The target is a DUF6455 domain-containing protein from Rhodobacterales.

Target sequence: MSGALNRMMSDFRRRQRVRHAMFDHLGIDITDEQAPAHFDELRDTLVACNRCNCTDTCARWIAQGHPGTPHFCRARTAFQKLELASAARPRLREAAE

Starting nanobody (both chains are numbered sequentially): EVQLVESGGGLVQAGDSLRLSCTASGRTSGIRASAWFRQAPGKEREFVSVIIWLIDTTDYADSVRGRFSISADSAKNTVYLQMNSLKPEDTAVYYCAVLLPRNLQGVNDPDLYDHWGQGTQVTVSS

A model of the two together, with the target as the first chain:
Amino acid sequence: MSGALNRMMSDFRRRQRVRHAMFDHLGIDITDEQAPAHFDELRDTLVACNRCNCTDTCARWIAQGHPGTPHFCRARTAFQKLELASAARPRLREAAE
Amino acid sequence: EVQLVESGGGLVQAGDSLRLSCTASGRTSGIRASAWFRQAPGKEREFVSVIIWLIDTTDYADSVRGRFSISADSAKNTVYLQMNSLKPEDTAVYYCAVLLPRNLQGVNDPDLYDHWGQGTQVTVSS
Repeated sequence: MSGALNRMMSDFRRRQRVRHAMFDHLGIDITDEQAPAHFDELRDTLVACNRCNCTDTCARWIAQGHPGTPHFCRARTAFQKLELASAARPRLREAAE
Repeated sequence: EVQLVESGGGLVQAGDSLRLSCTASGRTSGIRASAWFRQAPGKEREFVSVIIWLIDTTDYADSVRGRFSISADSAKNTVYLQMNSLKPEDTAVYYCAVLLPRNLQGVNDPDLYDHWGQGTQVTVSS
């Protein structure tokens, strides 16, 4: 009984770890202060990655160092918007200038 | 600052195995990926292997795939490279390097890495 539940929870946790690794891969850094403005994109990545059947292929994409997201990524637009939001954000110390 | 120390290199014969270690110290909490590169005399530094810590996912250069294995021990801040079935063409200085957050695309590109170990010599005789 607990084996099937443990496998389902492990699969969920792995999918979310790969989602966070994709954030690292793309340089996405959305602070808690910024998160409300980007809630739809954050939720879209959460939902799409939780439903993803290509999690291991995505993990290999990251480890292979390819630019961007895999072509099969259903959250590609959401990741792109988050990437742009992170690139446009002034660095805290330098933004004060 | 992150400091990296490699160990485990040496002189071996073709077919032998070696295990390299790379221990990180200092500001290690930000490390997202660890990699091994190597540089043979007269050649450019080339990618050997990488591990992405969060997802425990690895990749290898085609020349070592199936013979080398990268692994990590987060409790010791240490990454290992197990090198089996060594060939003379594996002779090189082996370097470990780490990536911190901020756009990790190209983890197999040495120009991406800012933090490097001193290198350890591996020599494989025929």

All structures here are computer models, and the effects on binding are predicted from those models rather than measured.

## Variant 1: positions 52 and 108

Changing binder isoleucine 52 to methionine and asparagine 108 to valine gives a variant that ranks far worse than the starting design. In the start, Ile52 in CDR2 rests against target Ala63, while Asn108 in CDR3 only grazes target Gln64. The variant cannot be placed reliably on the target, so there are no new contacts to inspect. A flexible methionine may fit less neatly than a branched isoleucine, but either change could be responsible. The start remains the current lead.

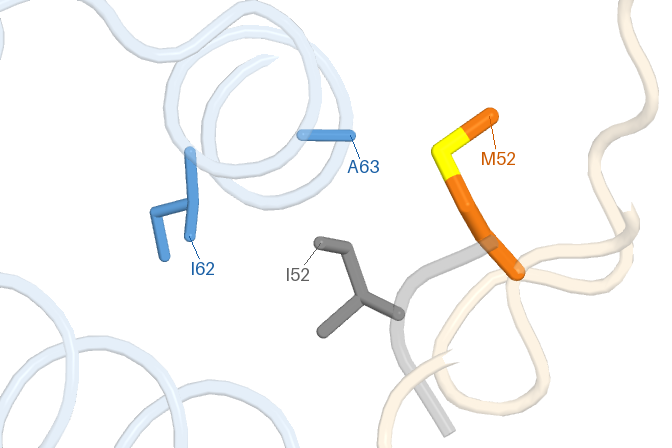
Isoleucine 52 to methionine beside target Ile62 and Ala63, with the old side chain in gray, the new one in orange and target residues in blue. Each close-up shows one of several predicted models, with close polar atoms joined by dashes; the text counts only contacts that most of the models share.

## Variant 2: position 105

With glutamine 105 changed to proline, the nanobody is predicted to bind far more weakly. This CDR3 glutamine lies against target His25 and Pro67, makes a main-chain hydrogen bond with His25, and also bonds to the backbone of target Gly68. Proline has neither a backbone NH nor a polar side chain, and it restricts the loop's shape, so it probably cannot sustain that arrangement. No dependable pose emerges, and the change is dropped.

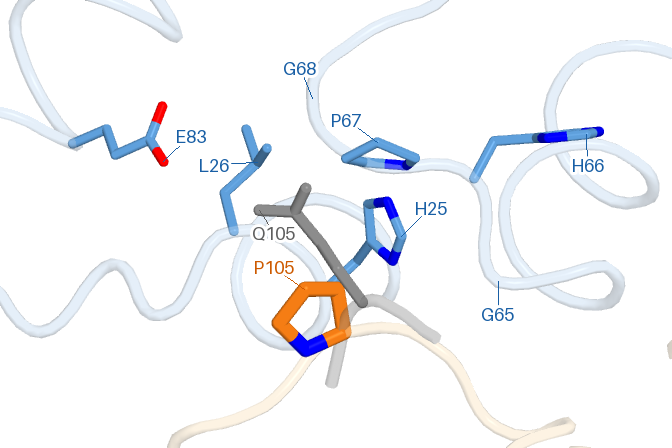
Glutamine 105 to proline, with target His25, Pro67, Gly68 and their neighbors.

## Variant 3: position 58

Threonine 58 to alanine, in CDR2, is predicted to bind better. Both side chains merely brush target Ala63, so the contacts do not explain the gain. An indirect effect on how the loop sits is possible. This variant becomes the current lead.

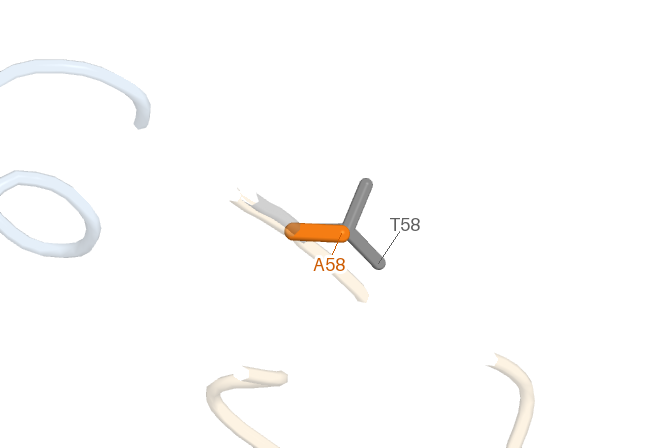
Threonine 58 to alanine, with no target residue close enough to be drawn.

## Variant 4: position 55

Changing isoleucine 55 to leucine makes the design rank worse. Ile55 in CDR2 nestles among target Arg17, Val18, Ala21, Ala59 and Ile62, a largely nonpolar patch, and hydrogen-bonds to target Arg14 through its backbone. Leucine keeps the same packing partners, and binder Ile52 gains contact with target Ile62, but the bond to Arg14 disappears. Moving the side chain's branch point may shift the backbone enough to break it. Isoleucine stays.

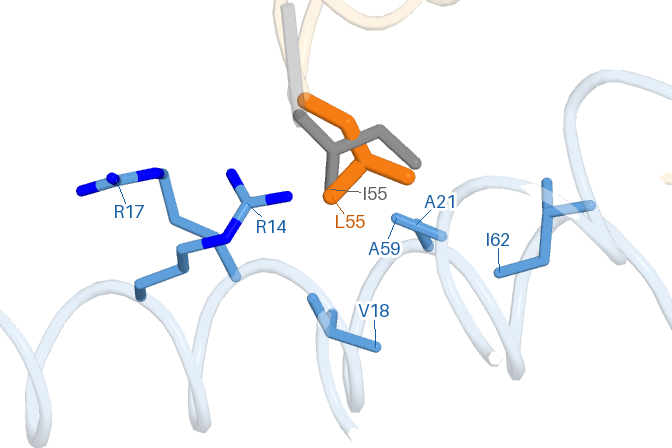
Isoleucine 55 to leucine among target Arg14, Arg17, Val18, Ala21, Ala59 and Ile62.

## Variant 5: position 104

The variant with leucine 104 changed to tyrosine is predicted to bind more tightly. Leu104 in CDR3 sits against target Asp24 and His25 and forms main-chain hydrogen bonds with them, whereas the tyrosine touches them only lightly. An aromatic ring with a hydroxyl is reasonable chemistry for this partly polar helix end, but these sparser contacts do not account for the improvement. Tyr104 joins Ala58 in the current lead.

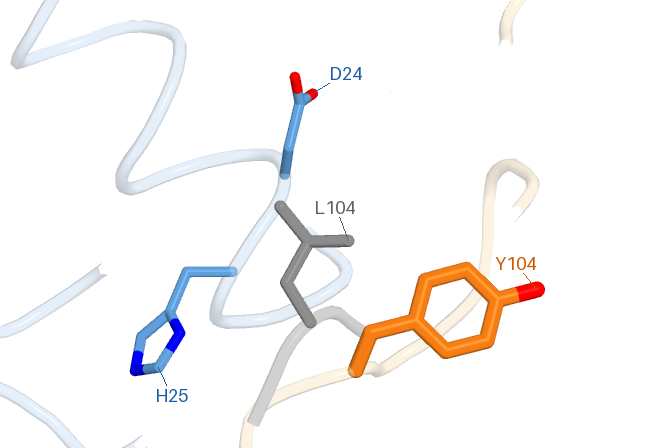
Leucine 104 to tyrosine beside target Asp24 and His25.

## Variant 6: position 105

Glutamine 105 to proline, now alongside Ala58 and Tyr104, ranks worse than the current lead. In this background the glutamine lies against target His25 and Pro67 without its earlier hydrogen bonds. Proline loses Pro67 and keeps just a glancing contact with His25, suggesting that its short ring cannot span the same surface. The glutamine is kept.

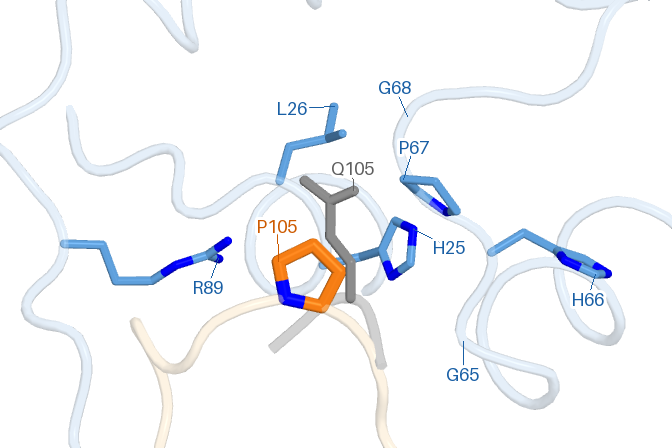
Glutamine 105 to proline near target His25, Pro67 and surrounding residues.

## Variant 7: position 57

When threonine 57 is changed to arginine, the nanobody is predicted to bind much worse. The compact CDR2 threonine fits against target Ala59 and Arg60, and with arginine the model finds no convincing placement. A long, positive side chain could crowd this spot and be repelled by target Arg60 and nearby Arg14. The current lead is unchanged.

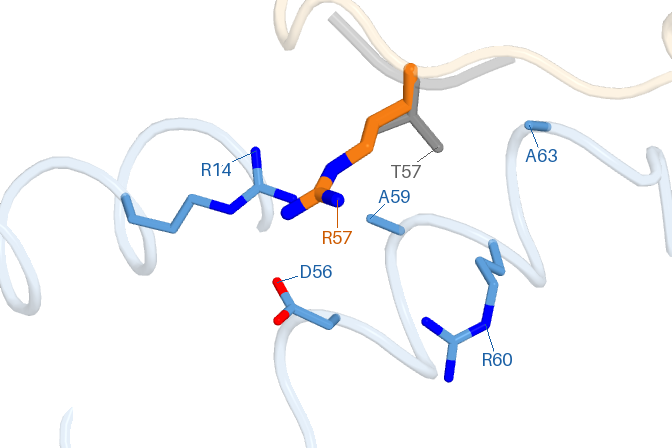
Threonine 57 to arginine, overlaid on the earlier design's pose, near target Arg14, Ala59 and Arg60.

## Variant 8: positions 107 and 109

Valine 107 to isoleucine and aspartate 109 to arginine, both in CDR3, together rank better. Val107 skims the target from Ile62 to Gly65, and isoleucine is similarly light on Ala63, Gln64 and Gly65. Position 109 has no lasting target contact with either charge.

The clearer differences lie elsewhere. Binder Tyr104 gains a main-chain hydrogen bond with target His25, and target Ile62 now meets binder Ile52 instead of Ile55. This suggests a small reseating of the loops, though it cannot be assigned to either change alone. Both are carried into the current lead.

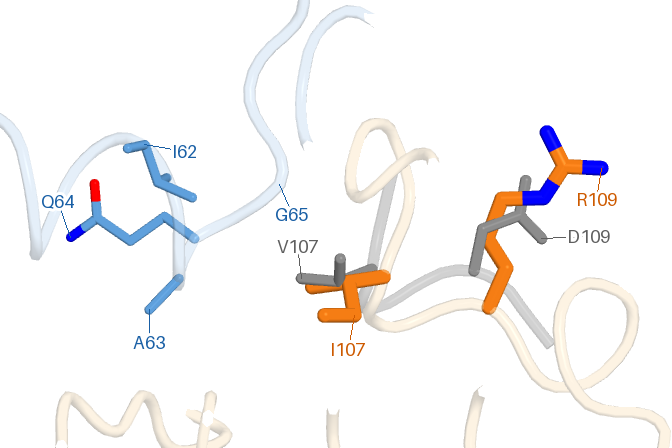
Valine 107 to isoleucine and aspartate 109 to arginine, with target Ile62, Ala63, Gln64 and Gly65.

## Variant 9: position 105

On this updated lead, glutamine 105 to proline is predicted to bind far more weakly. Here the glutamine hydrogen-bonds to the backbone of target His25 and Gly68 while lying against His25 and Pro67. The proline variant has no trustworthy pose. Proline has ranked worse in each background, and most heavily where the glutamine was making hydrogen bonds, which suggests that both its reach and its polarity matter. Gln105 remains.

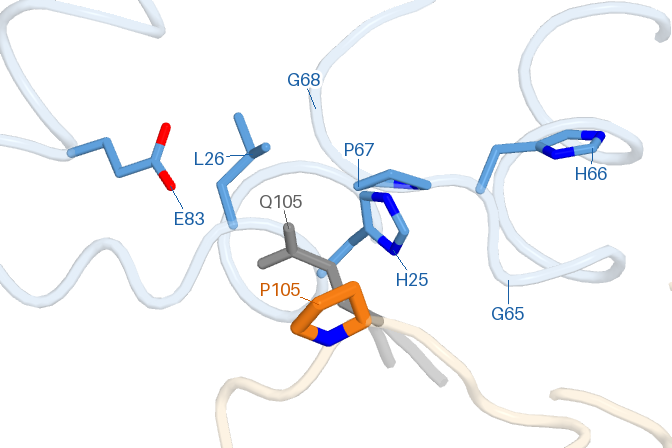
Glutamine 105 to proline beside target His25 and the stretch from Gly65 to Gly68.

## Variant 10: positions 57 and 107

Combining threonine 57 to glutamine with isoleucine 107 to leucine ranks much worse. In the current lead, Thr57 contacts target Ala59 and Arg60, and Ile107 sits lightly by target Ala63, Gln64 and Gly65. The variant does not settle into a reliable pose. Glutamine is neutral, so if position 57 is the cause, length or the loss of threonine's branching would explain this and the arginine result better than charge alone. The leucine could also contribute, and neither change is kept.

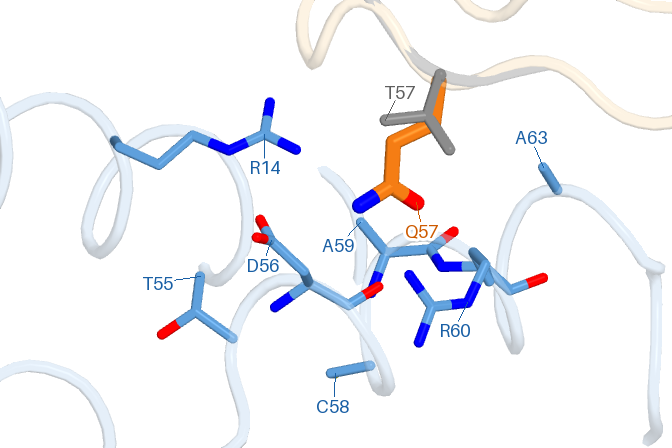
Threonine 57 to glutamine, overlaid on the earlier design's pose, near target Arg14, Ala59 and Arg60.

## Variant 11: positions 55 and 57

Changing both isoleucine 55 and threonine 57 to tryptophan gives a design predicted to bind far worse. Ile55 normally fits against target Arg17, Val18, Ala21 and Ala59 with its backbone bonded to Arg14, and Thr57 adjoins it at target Ala59 and Arg60. With the tryptophans, no credible complex is modelled. The likeliest reading is that CDR2 sits too close to these helices for so much bulk, although the pair does not tell us whether one ring alone would fit. The current lead stands.

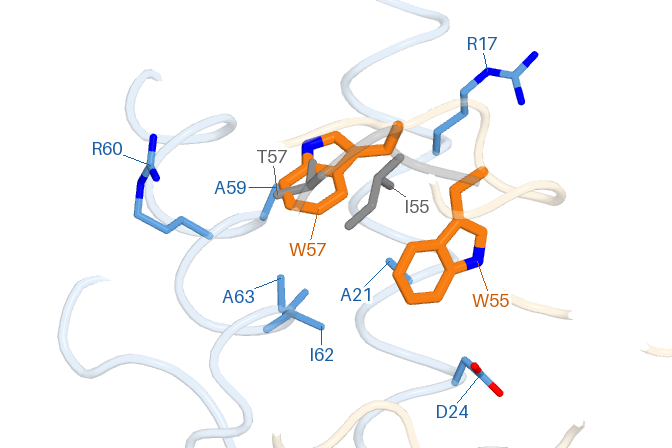
Isoleucine 55 and threonine 57 to tryptophan, with target residues including Arg17, Ala21, Ala59 and Arg60.

## Variant 12: position 52

Isoleucine 52 to leucine is predicted to bind more weakly. Either side chain reaches target Ile62 and Ala63, but CDR3 loses ground: binder Tyr104 no longer contacts Ile62, and binder Gln105 loses its hydrogen bond to the backbone of target His25. Since positions 52 and 104 share Ile62 as a partner, the shape of isoleucine may help the two loops fit together. That would also be consistent with the earlier methionine variant. Ile52 is retained.

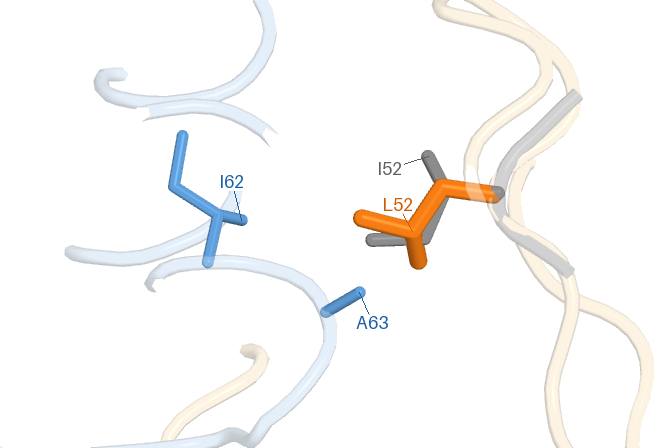
Isoleucine 52 to leucine against target Ile62 and Ala63.

## Variant 13: position 101

With proline 101 changed to alanine, the design ranks better. Neither residue holds a persistent contact with the target, but the CDR3 residues that follow rearrange. Binder Arg102 now reaches target Asp29, a favorable pairing of charges, and Tyr104 adds contact with target Ala21 while giving up its main-chain bond with His25. Removing proline's constraint plausibly lets the loop lie more comfortably along the target. This becomes the current lead.

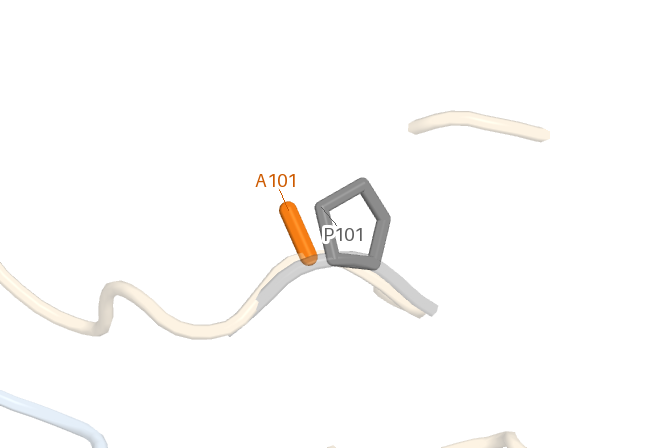
Proline 101 to alanine, with no target residue near enough to be shown.

## Variant 14: position 107

A change from isoleucine 107 to phenylalanine is predicted to bind much more weakly. Isoleucine rests on target Gly65, and the ring extends that contact to Ala63. There are other gains too: binder Arg32 against target Asp24, Ile55 against target Ile62, and Asn103 against target Leu26. However, binder Ile52 and Tyr104 both lose target Ile62, and Tyr104 also loses Ala21. The larger ring seems to disturb the central nonpolar packing, and the new contacts apparently do not compensate. Isoleucine is kept.

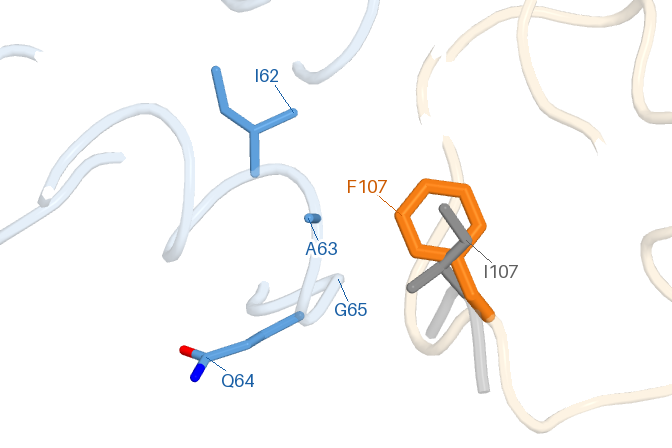
Isoleucine 107 to phenylalanine beside target Ile62, Ala63, Gln64 and Gly65.

## Variant 15: position 104

Tyrosine 104 to glutamate ranks far worse. In the current lead the tyrosine has become well seated against target Ala21, Asp24, His25 and Ile62, whereas glutamate holds no stable contact. The losses spread: binder Thr57 leaves target Arg60, Arg102 leaves target Asp29, and Gln105 loses its bond to target Gly68, with only Arg32 gaining contact at target Asp24. A carboxylate is probably a poor match for a site that is partly nonpolar and already carries the negative charge of Asp24. Tyr104 stays.

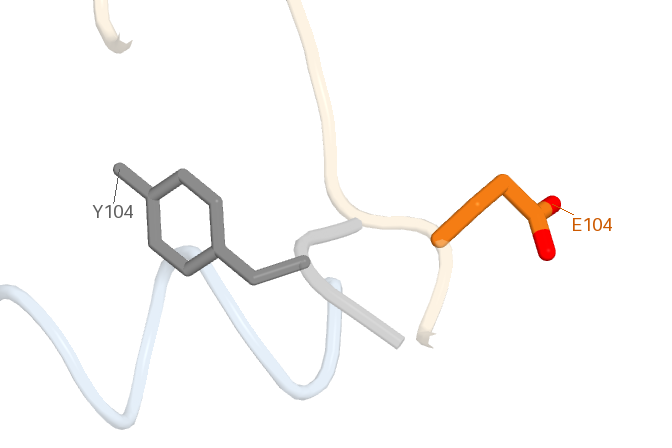
Tyrosine 104 to glutamate, with the old binder overlaid on the new pose and no target residue close enough to be drawn.

## Variant 16: position 55

The variant changing isoleucine 55 to asparagine is predicted to bind far worse. The isoleucine bonds to target Arg14 through its backbone and covers target Arg17, Val18, Ala21 and Ala59, while the asparagine variant cannot be positioned with any certainty. A polar amide is likely ill suited to this greasy patch. Together with the smaller penalty for leucine, this suggests that the site needs nonpolar character first and isoleucine's shape second. The change is not kept.

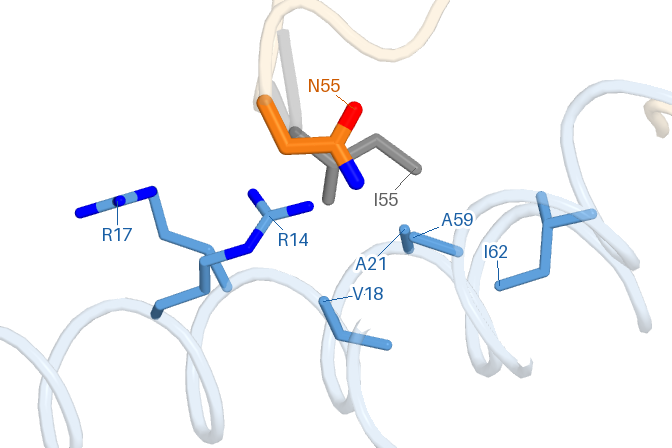
Isoleucine 55 to asparagine, overlaid on the earlier design's pose, among target Arg14, Arg17, Val18, Ala21, Ala59 and Ile62.

## The resulting design

The best design overall is variant 13, which ranks far better than the start and has a confidently modelled interface. It carries threonine 58 to alanine, proline 101 to alanine, leucine 104 to tyrosine, valine 107 to isoleucine and aspartate 109 to arginine.

Final sequence: EVQLVESGGGLVQAGDSLRLSCTASGRTSGIRASAWFRQAPGKEREFVSVIIWLIDTADYADSVRGRFSISADSAKNTVYLQMNSLKPEDTAVYYCAVLLARNYQGINRPDLYDHWGQGTQVTVSS

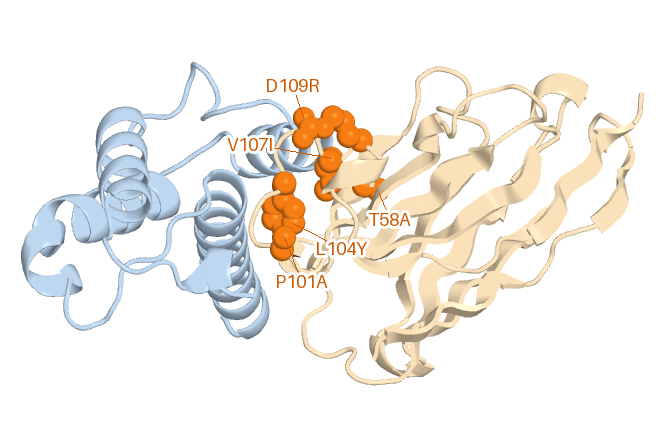
The whole final complex, with the target in pale blue, the binder in pale orange and side chains that differ from the start as orange spheres.

## What this target wants from a binder

The predictions favor a close-fitting, mostly nonpolar CDR2 against the target helices that carry Arg14 to Ala21 and Ala59 to Gln64. Binder isoleucines suit positions 52 and 55, with Leu54 alongside on target Arg17, His20 and Ala21. The small Thr57 meets target Ala59 and Arg60 and hydrogen-bonds to Arg14, while binder Asp59 lies by target Ala63 and Gln64.

In CDR3 they favor tyrosine at 104, bridging target Ala21, Asp24, His25 and Ile62, glutamine at 105 to bond with the backbone of target His25 and Gly68, and a modest branched residue at 107. Main-chain bonds from binder Asn103 to target Asp24 and from Gly106 to target Gly65 secure the loop. Positive side chains complement the acidic edge, where binder Arg32 and Arg102 form salt bridges with target Asp24, and Arg102 also with Asp29. Alanine is favored at binder positions 58 and 101, apparently for indirect reasons.

The predictions argue against proline at 105, glutamate at 104, asparagine at 55, phenylalanine at 107 and long or bulky side chains at 57. Even leucine in place of isoleucine at 52 or 55 ranks worse, so on this surface the models favor matching a side chain's shape as well as its chemistry.